The target was a DUF4911 domain-containing protein from Candidatus Binataceae.

Target sequence: MDMKSNDRHDDPAASASAGPAIKSVLFWIEPRKMTLFKAIIESYDNLATLRTEDPIHHRLRLYYGIESEADVMDLLDRIAAEFLLRRLE

Starting antibody Fv, with VH and VL each numbered sequentially: VH: QVQLVQSGSEVKKPGASVKVSCKASGYNITRKGISWVRQAPGQGLEWMGWINFSDGETKYGNNLQGRVTVTTDTSTATAYMEVRSLTSDDTAVYYCARANSRFSPSHIDVWGQGTLVTVSS VL: DVVMTQSPLSLPVTLGQPASISCRSSQSLLRSIGSTSLNWFQQRPGQSPRRLIYKVSNRDSGVPDRFSGSGSGTTFTLKISRVEAEDVGIYYCMQGVNGTVTFGQGTKVEIK

Co-folded model of the target and the binder:
Amino acid sequence: MDMKSNDRHDDPAASASAGPAIKSVLFWIEPRKMTLFKAIIESYDNLATLRTEDPIHHRLRLYYGIESEADVMDLLDRIAAEFLLRRLE
Amino acid sequence: QVQLVQSGSEVKKPGASVKVSCKASGYNITRKGISWVRQAPGQGLEWMGWINFSDGETKYGNNLQGRVTVTTDTSTATAYMEVRSLTSDDTAVYYCARANSRFSPSHIDVWGQGTLVTVSS
Amino acid sequence: DVVMTQSPLSLPVTLGQPASISCRSSQSLLRSIGSTSLNWFQQRPGQSPRRLIYKVSNRDSGVPDRFSGSGSGTTFTLKISRVEAEDVGIYYCMQGVNGTVTFGQGTKVEIK
């Protein structure tokens, strides 16, 4: 068994490679719903970061760690019809 | 380590109620839920309901005719499931399982050991 | 209510041979923005269920790579590339669209 004798990890930066994967989803939103949508997303602690990708064409990108993916997708699924969300890639 | 430990087996008469507990440990229960699933002898899995620890939101399966109530006590990290007006058709193993999402019962990933409830006349 | 229908319900297999289990939903599980929540569980004799596959094709931690999931819309498949003795048990698909959960009837895998 090649288990290390100690978990000291003298080089934590090297062993920590990339952190949890960060994912994103790009979508269009009904323009009149944008302010409420942003408020909803921002109301949830440690859920996701919302960026406006293209304000003229109402394209938003939501960034989230892989550990939050279930929550993000469940929330988007819950509200997609009301906010007329359409995934764009 | 995530662990769900259920109360012990029970024997009940028809018409009685049963309340099964499920104590969660090894994770932050806030923003997570517990689903309850039962399995009659030799039968498949039947989802009964779900509760979210953070806000107490519940959802129930359609087949239990309002006889099921799920609750939580966040201070003890414990979920409860009660079935009222028992019949012999309610004889089953009752499982709790973690729903690993703030918004949905569907991300079932970790299961308790099960609680056998026997309803006999 | 979304009905999940598995086939076959009984699947005797020879050790080392592949096995395939089908799951069909009564409604499309395709989503316009969220992810498809189609999961597979294994229940070995006398044990609680264990998650194998989530979101159609993602293996859970510690699940051997001989298990794979696929499908979309209404039709989903669990494959075991080479059945081992420890794979005996009952396999369930599960959907969770719109805050409800339903399971397939189960497929009993046995060594013949």

All structures and effects on binding described here came from computational prediction, and none was measured in a laboratory.

The first step replaced S with E at position 32 of VL, in CDR-L1, where the serine only grazed target A80. Predicted binding was essentially unchanged, and the starting Fv remained the working design. The glutamate reached toward target L85 and R87 as well, but apparently too loosely to matter.

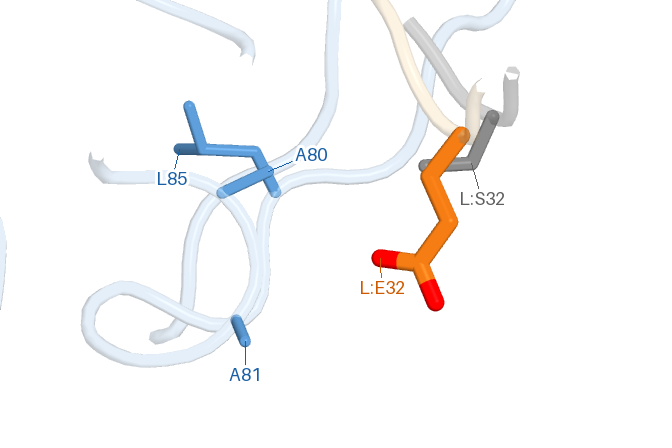
S to E at VL position 32 near target A80, A81 and L85, with the old side chain gray, the new one orange and target residues blue. The close-ups each come from a single predicted structure, whose polar contacts are dashed; a bond that most other predictions lack is treated as absent in the text.

Step 2 changed I to P at VL position 33, where isoleucine lay against target L76 and made a backbone hydrogen bond to R87. The variant was predicted to bind more weakly and was discarded. Proline kept both interactions and added packing on target V25, M73 and R87, so the contacts did not explain the loss. Its rigid backbone may have strained the loop.

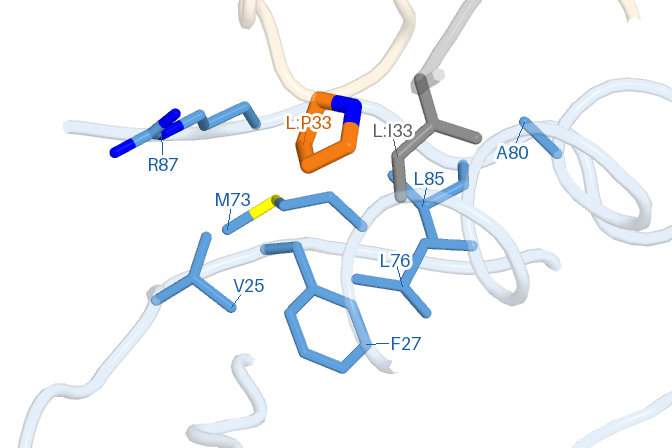
I to P at VL position 33, with target V25, M73, L76 and R87.

In CDR-H3, step 3 replaced H with R at VH position 107. The histidine had rested on target A70 and hydrogen-bonded to D74. This Fv was predicted to bind more tightly and became the working design. Arginine retained the A70 contact, packed against D74 and formed a salt bridge with it. Nearby, VH F103 gained contact with target L47, while VH S101 lost its hydrogen bond to D71. A long, positively charged side chain probably suited this acidic helix better than a largely neutral histidine.

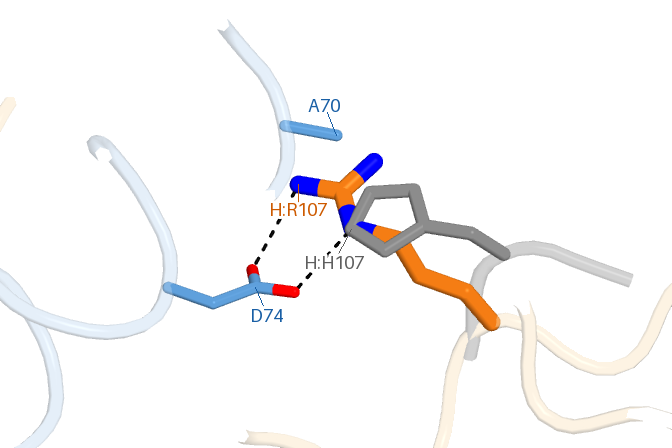
H to R at VH position 107, with target A70 and D74.

Step 4 substituted F with L at VH position 103, whose ring sat among target Y44, L47, D71, D74 and L75 and whose backbone hydrogen-bonded to R78. The model predicted weaker binding, so phenylalanine stayed. Leucine kept the hydrogen bond and packed on R78, but no longer reached L47 or D71. It likely filled the space between the target's loop and helix less completely.

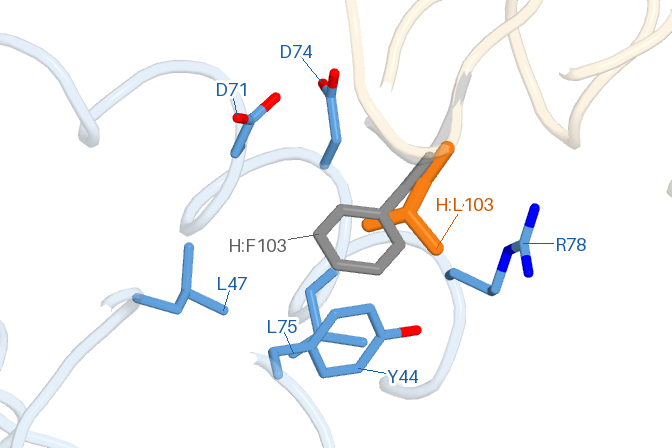
F to L at VH position 103, with target Y44, L47, D71, D74, L75 and R78.

Step 5 replaced I with F at VL position 33. In the working design, isoleucine touched target M73, L76 and D77 and kept its backbone bond to R87. The resulting Fv was predicted to bind more tightly and was carried forward. In a shifted pose, phenylalanine left M73 but extended onto target V25, F27, L85 and R87, and the backbones of VL S32 and F33 gained hydrogen bonds to D77. VH R107 lost its packing on D74. The ring probably covered more of the hydrophobic patch between the target's helix and strands.

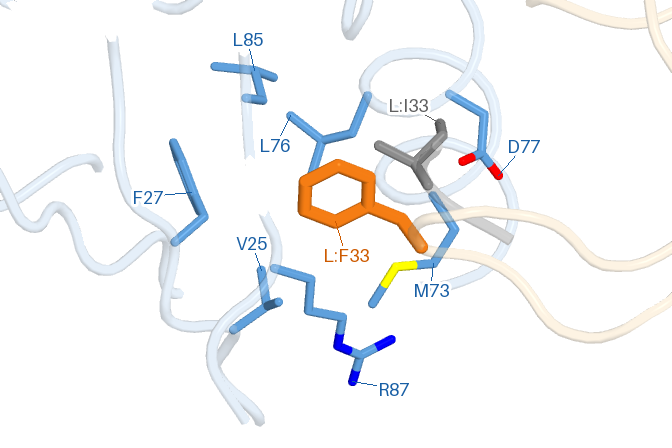
I to F at VL position 33, with target V25, F27, L76, D77, L85 and R87.

Step 6 enlarged that ring, changing F to W at VL position 33, over the patch around target V25, F27, L76 and L85. No clear change in binding was predicted, and phenylalanine was retained. Tryptophan traded V25 for A80 and R86 and lost the position's backbone hydrogen bonds, while the backbone bond from VL S32 moved from target D77 to R87. These gains and losses seemed to cancel.

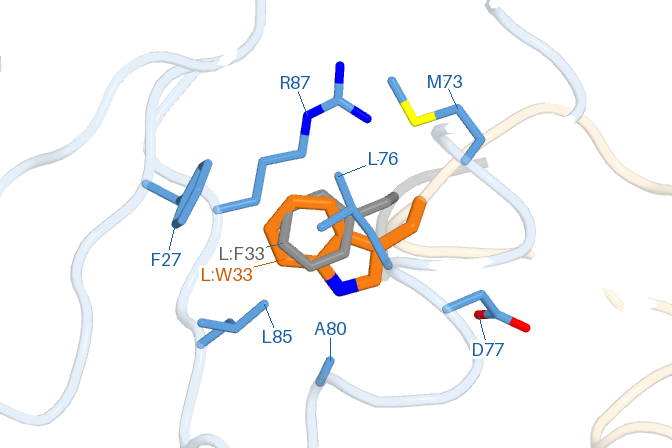
F to W at VL position 33, with target F27, L76, A80, L85 and R87.

In the framework, step 7 replaced Y with S at VL position 54, where tyrosine leaned on target D10. The variant was predicted to bind about as tightly and was not adopted. The pose shifted and serine made no lasting contact, suggesting that this region near the target's N-terminus contributed little.

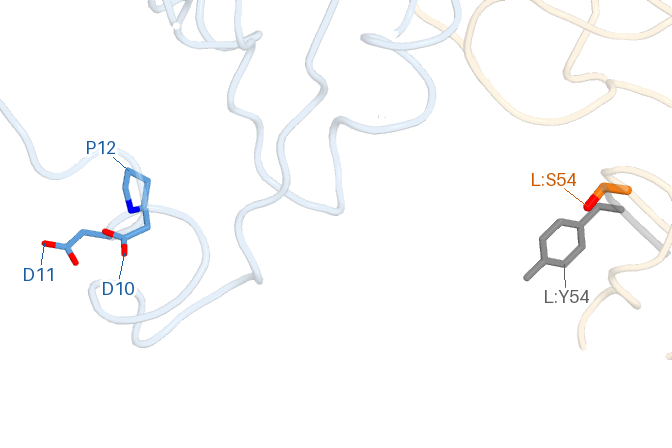
Y to S at VL position 54, with target D10, D11 and P12.

Step 8 changed R to I at VL position 31. The arginine had formed salt bridges with target D74 and D77 and packed on the latter. Predicted binding remained similar, and the working design was left alone. In a shifted pose, isoleucine preserved only the D77 packing. The salt bridges may have offered little net benefit, as is common when charged groups must shed water to pair.

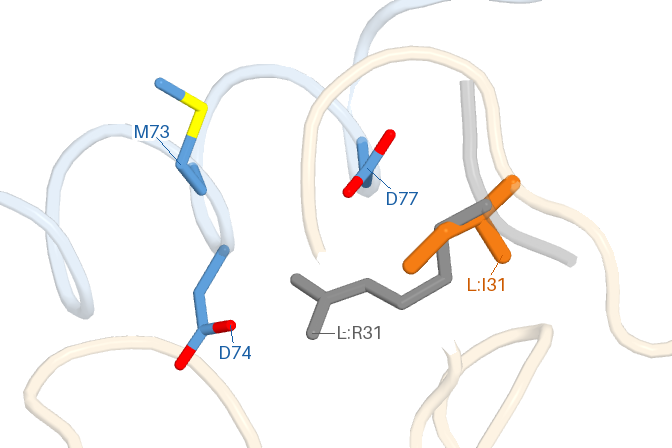
R to I at VL position 31, with target M73, D74 and D77.

Step 9 replaced F with D at VL position 33, where the ring covered the hydrophobic patch and the backbone bonded to target D77 and R87. This variant was predicted to bind more weakly and was dropped. The pose moved, leaving aspartate touching only target M73. VH R31 and R102 lost their salt bridge and hydrogen bond, respectively, to target D45, and VH F103 lost its backbone bond to R78. A short acidic side chain was probably ill suited to a nonpolar surface bordered by D77.

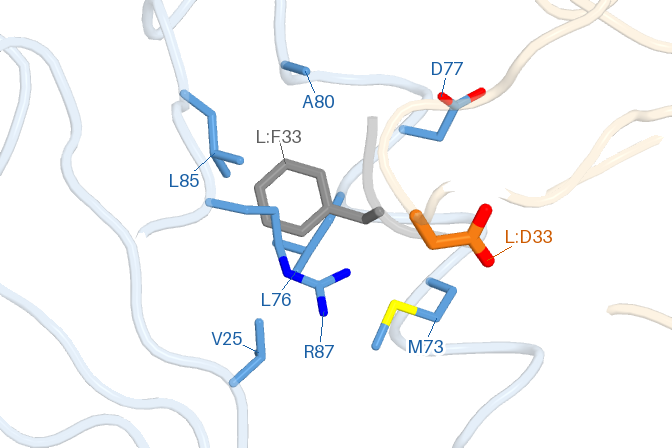
F to D at VL position 33, with target V25, M73, L76, D77 and L85.

Step 10 substituted R with T at VH position 102, in CDR-H3. Arginine had packed on target Y44 and D71, hydrogen-bonded to the D45 backbone and bonded to D71 through its own backbone. Much weaker binding was predicted, and arginine was kept. The variant could not be placed reliably on the target, so its contacts were unknown. Threonine plausibly lacked the reach and charge needed between the loop and the acidic helix.

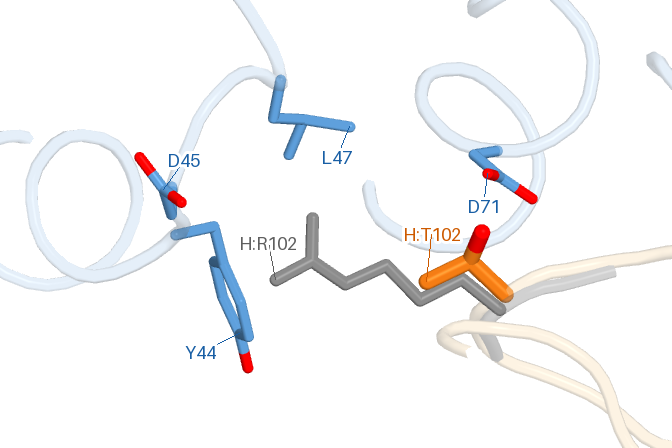
R to T at VH position 102, with the variant overlaid on the earlier pose beside target Y44, D45, L47 and D71.

Step 11 changed G to S at VL position 34, whose backbone hydrogen-bonded to target D77. The Fv was predicted to bind about as before, so glycine remained. With the pose shifted, serine kept that bond and added others to target D74, D77 and the M73 backbone. These may simply have replaced bonds to water.

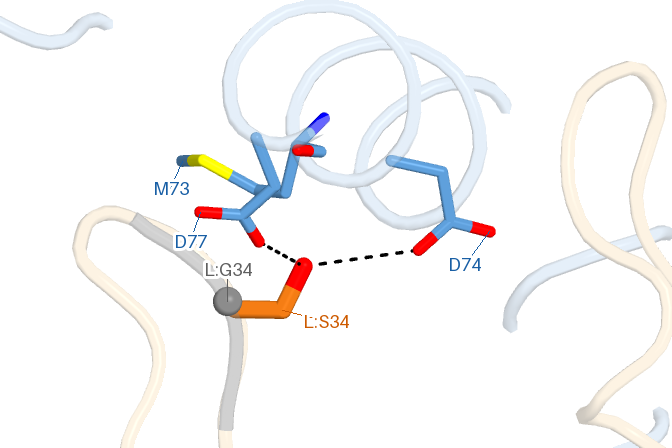
G to S at VL position 34, with target M73, D74 and D77.

In CDR-H1, step 12 replaced R with S at VH position 31, which engaged target D45 through a salt bridge and a hydrogen bond to its backbone. Predicted binding was comparable, and the replacement was not kept. Serine had no persistent contact, and VH R102 lost its D45 hydrogen bond and D71 packing. The D45 interactions therefore appeared dispensable.

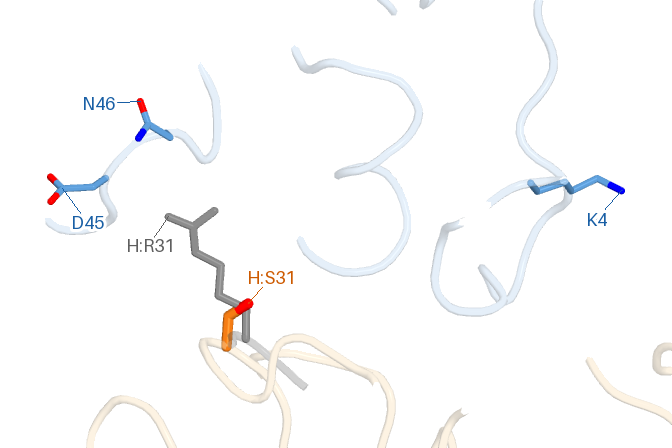
R to S at VH position 31, with target K4, D45 and N46.

Step 13 changed N to S at VH position 52, a CDR-H2 residue without stable target contact. The variant was predicted to bind more tightly and became the working design. Serine also stayed clear of the target, so the contacts offered no explanation. The smaller side chain may have helped neighboring loops settle.

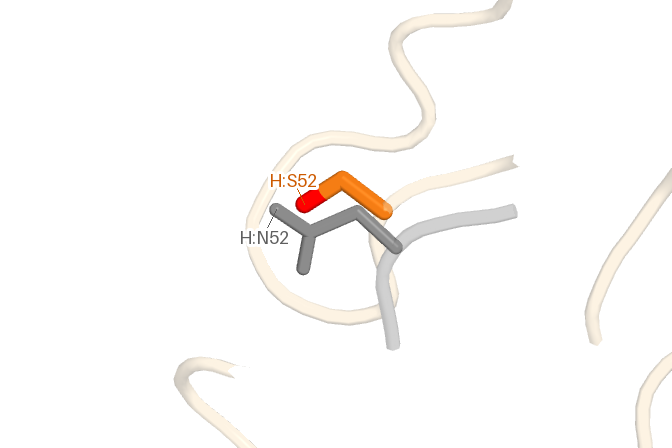
N to S at VH position 52, with no target residue close enough to draw.

Step 14 replaced L with V at VL position 29, in CDR-L1, where leucine made no regular contact with the target. Binding was predicted to weaken, and leucine was retained. Valine made none either, but the pose shifted. VL G34 lost its backbone bond to target D77, while VL R31 gained a bond to the M73 backbone and VL F33 reached A80. Leucine may have supported the loop's shape from within.

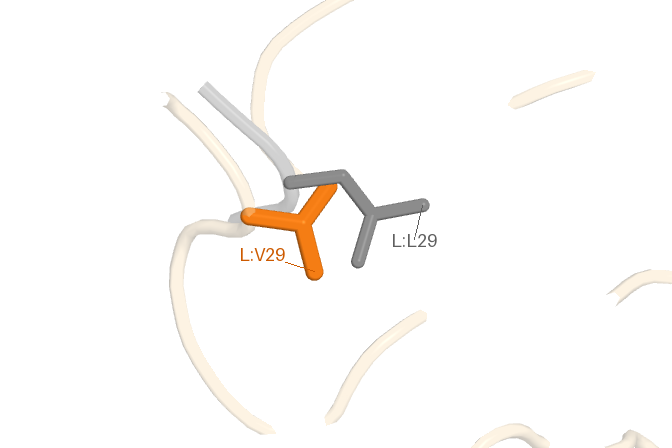
L to V at VL position 29, with no target residue close enough to draw.

Step 15 substituted A with T at VH position 99, at the base of CDR-H3 and without steady target contact. This Fv was predicted to bind much more weakly and was set aside. Threonine remained off the interface, yet VH R102 lost its contacts with target Y44 and D45, and VH R31 lost its D45 salt bridge. VH S101 and R102 gained polar interactions with target D71, and VL F33 gained packing on A80. These exchanges did not readily explain so large a loss, but the branched side chain may have distorted CDR-H3.

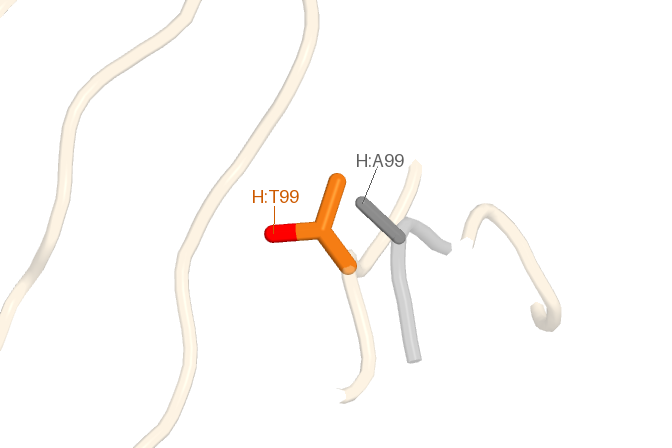
A to T at VH position 99, with no target residue close enough to draw.

Step 16 revisited S to E at VL position 32, where the serine backbone now hydrogen-bonded to target D77. The variant was predicted to bind more tightly and was adopted. In a shifted pose, glutamate kept that bond, packed on target R86 and R87 and hydrogen-bonded to the R87 backbone. VH R31 gained packing on target N46 and lost its D45 salt bridge. Because this replacement had been neutral in step 1, the intervening changes had probably brought it closer to the basic strand, although no salt bridge formed.

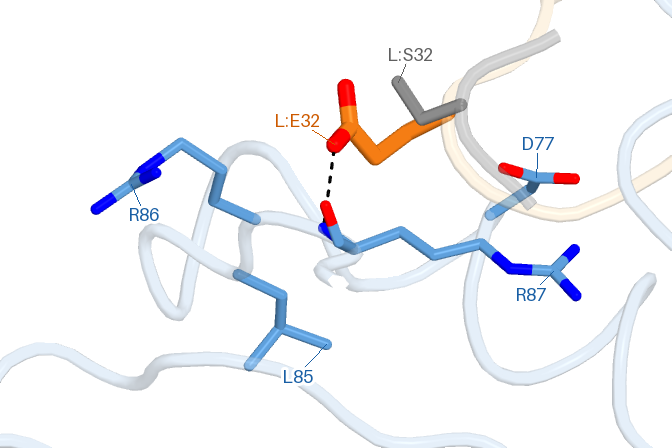
S to E at VL position 32, with target D77, L85, R86 and R87.

This Fv was the best overall, with a confidently modelled interface, and was predicted to bind much more tightly than the start. It carried N to S at position 52 and H to R at position 107 in VH, and S to E at position 32 and I to F at position 33 in VL.

Final sequence: VH: QVQLVQSGSEVKKPGASVKVSCKASGYNITRKGISWVRQAPGQGLEWMGWISFSDGETKYGNNLQGRVTVTTDTSTATAYMEVRSLTSDDTAVYYCARANSRFSPSRIDVWGQGTLVTVSS VL: DVVMTQSPLSLPVTLGQPASISCRSSQSLLREFGSTSLNWFQQRPGQSPRRLIYKVSNRDSGVPDRFSGSGSGTTFTLKISRVEAEDVGIYYCMQGVNGTVTFGQGTKVEIK

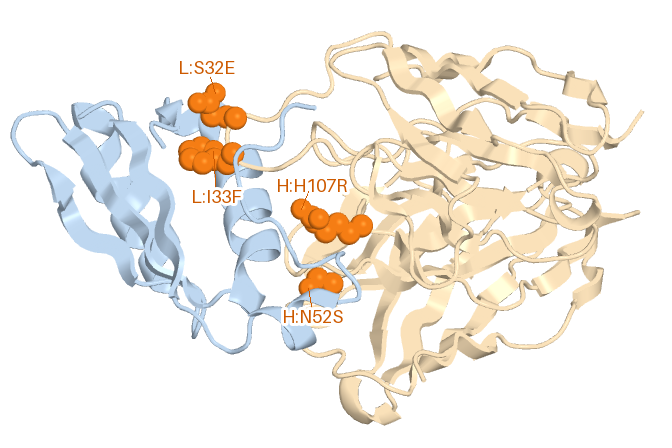
The final complex, with the target pale blue, the binder pale orange and side chains that differ from the start as orange spheres.

The predictions favored a binder that gripped the target's acidic helix with both CDR-H3 and CDR-L1. In VH, they favored arginine at 102 against target Y44 and D71, phenylalanine at 103 among Y44, L47 and L75, and arginine at 107 paired with D74. In VL, they favored an aromatic ring at 33 over target F27, L76 and L85, with glutamate at 32 beside R86 and R87 once the other replacements were present. VH 31 and VL 31, 34 and 54 tolerated the changes tried without benefit. Behind the interface, serine was preferred at VH 52, alanine at VH 99 and leucine at VL 29. The predictions argued against proline or aspartate at VL 33, smaller side chains at VH 102 or 103, and added bulk at VH 99.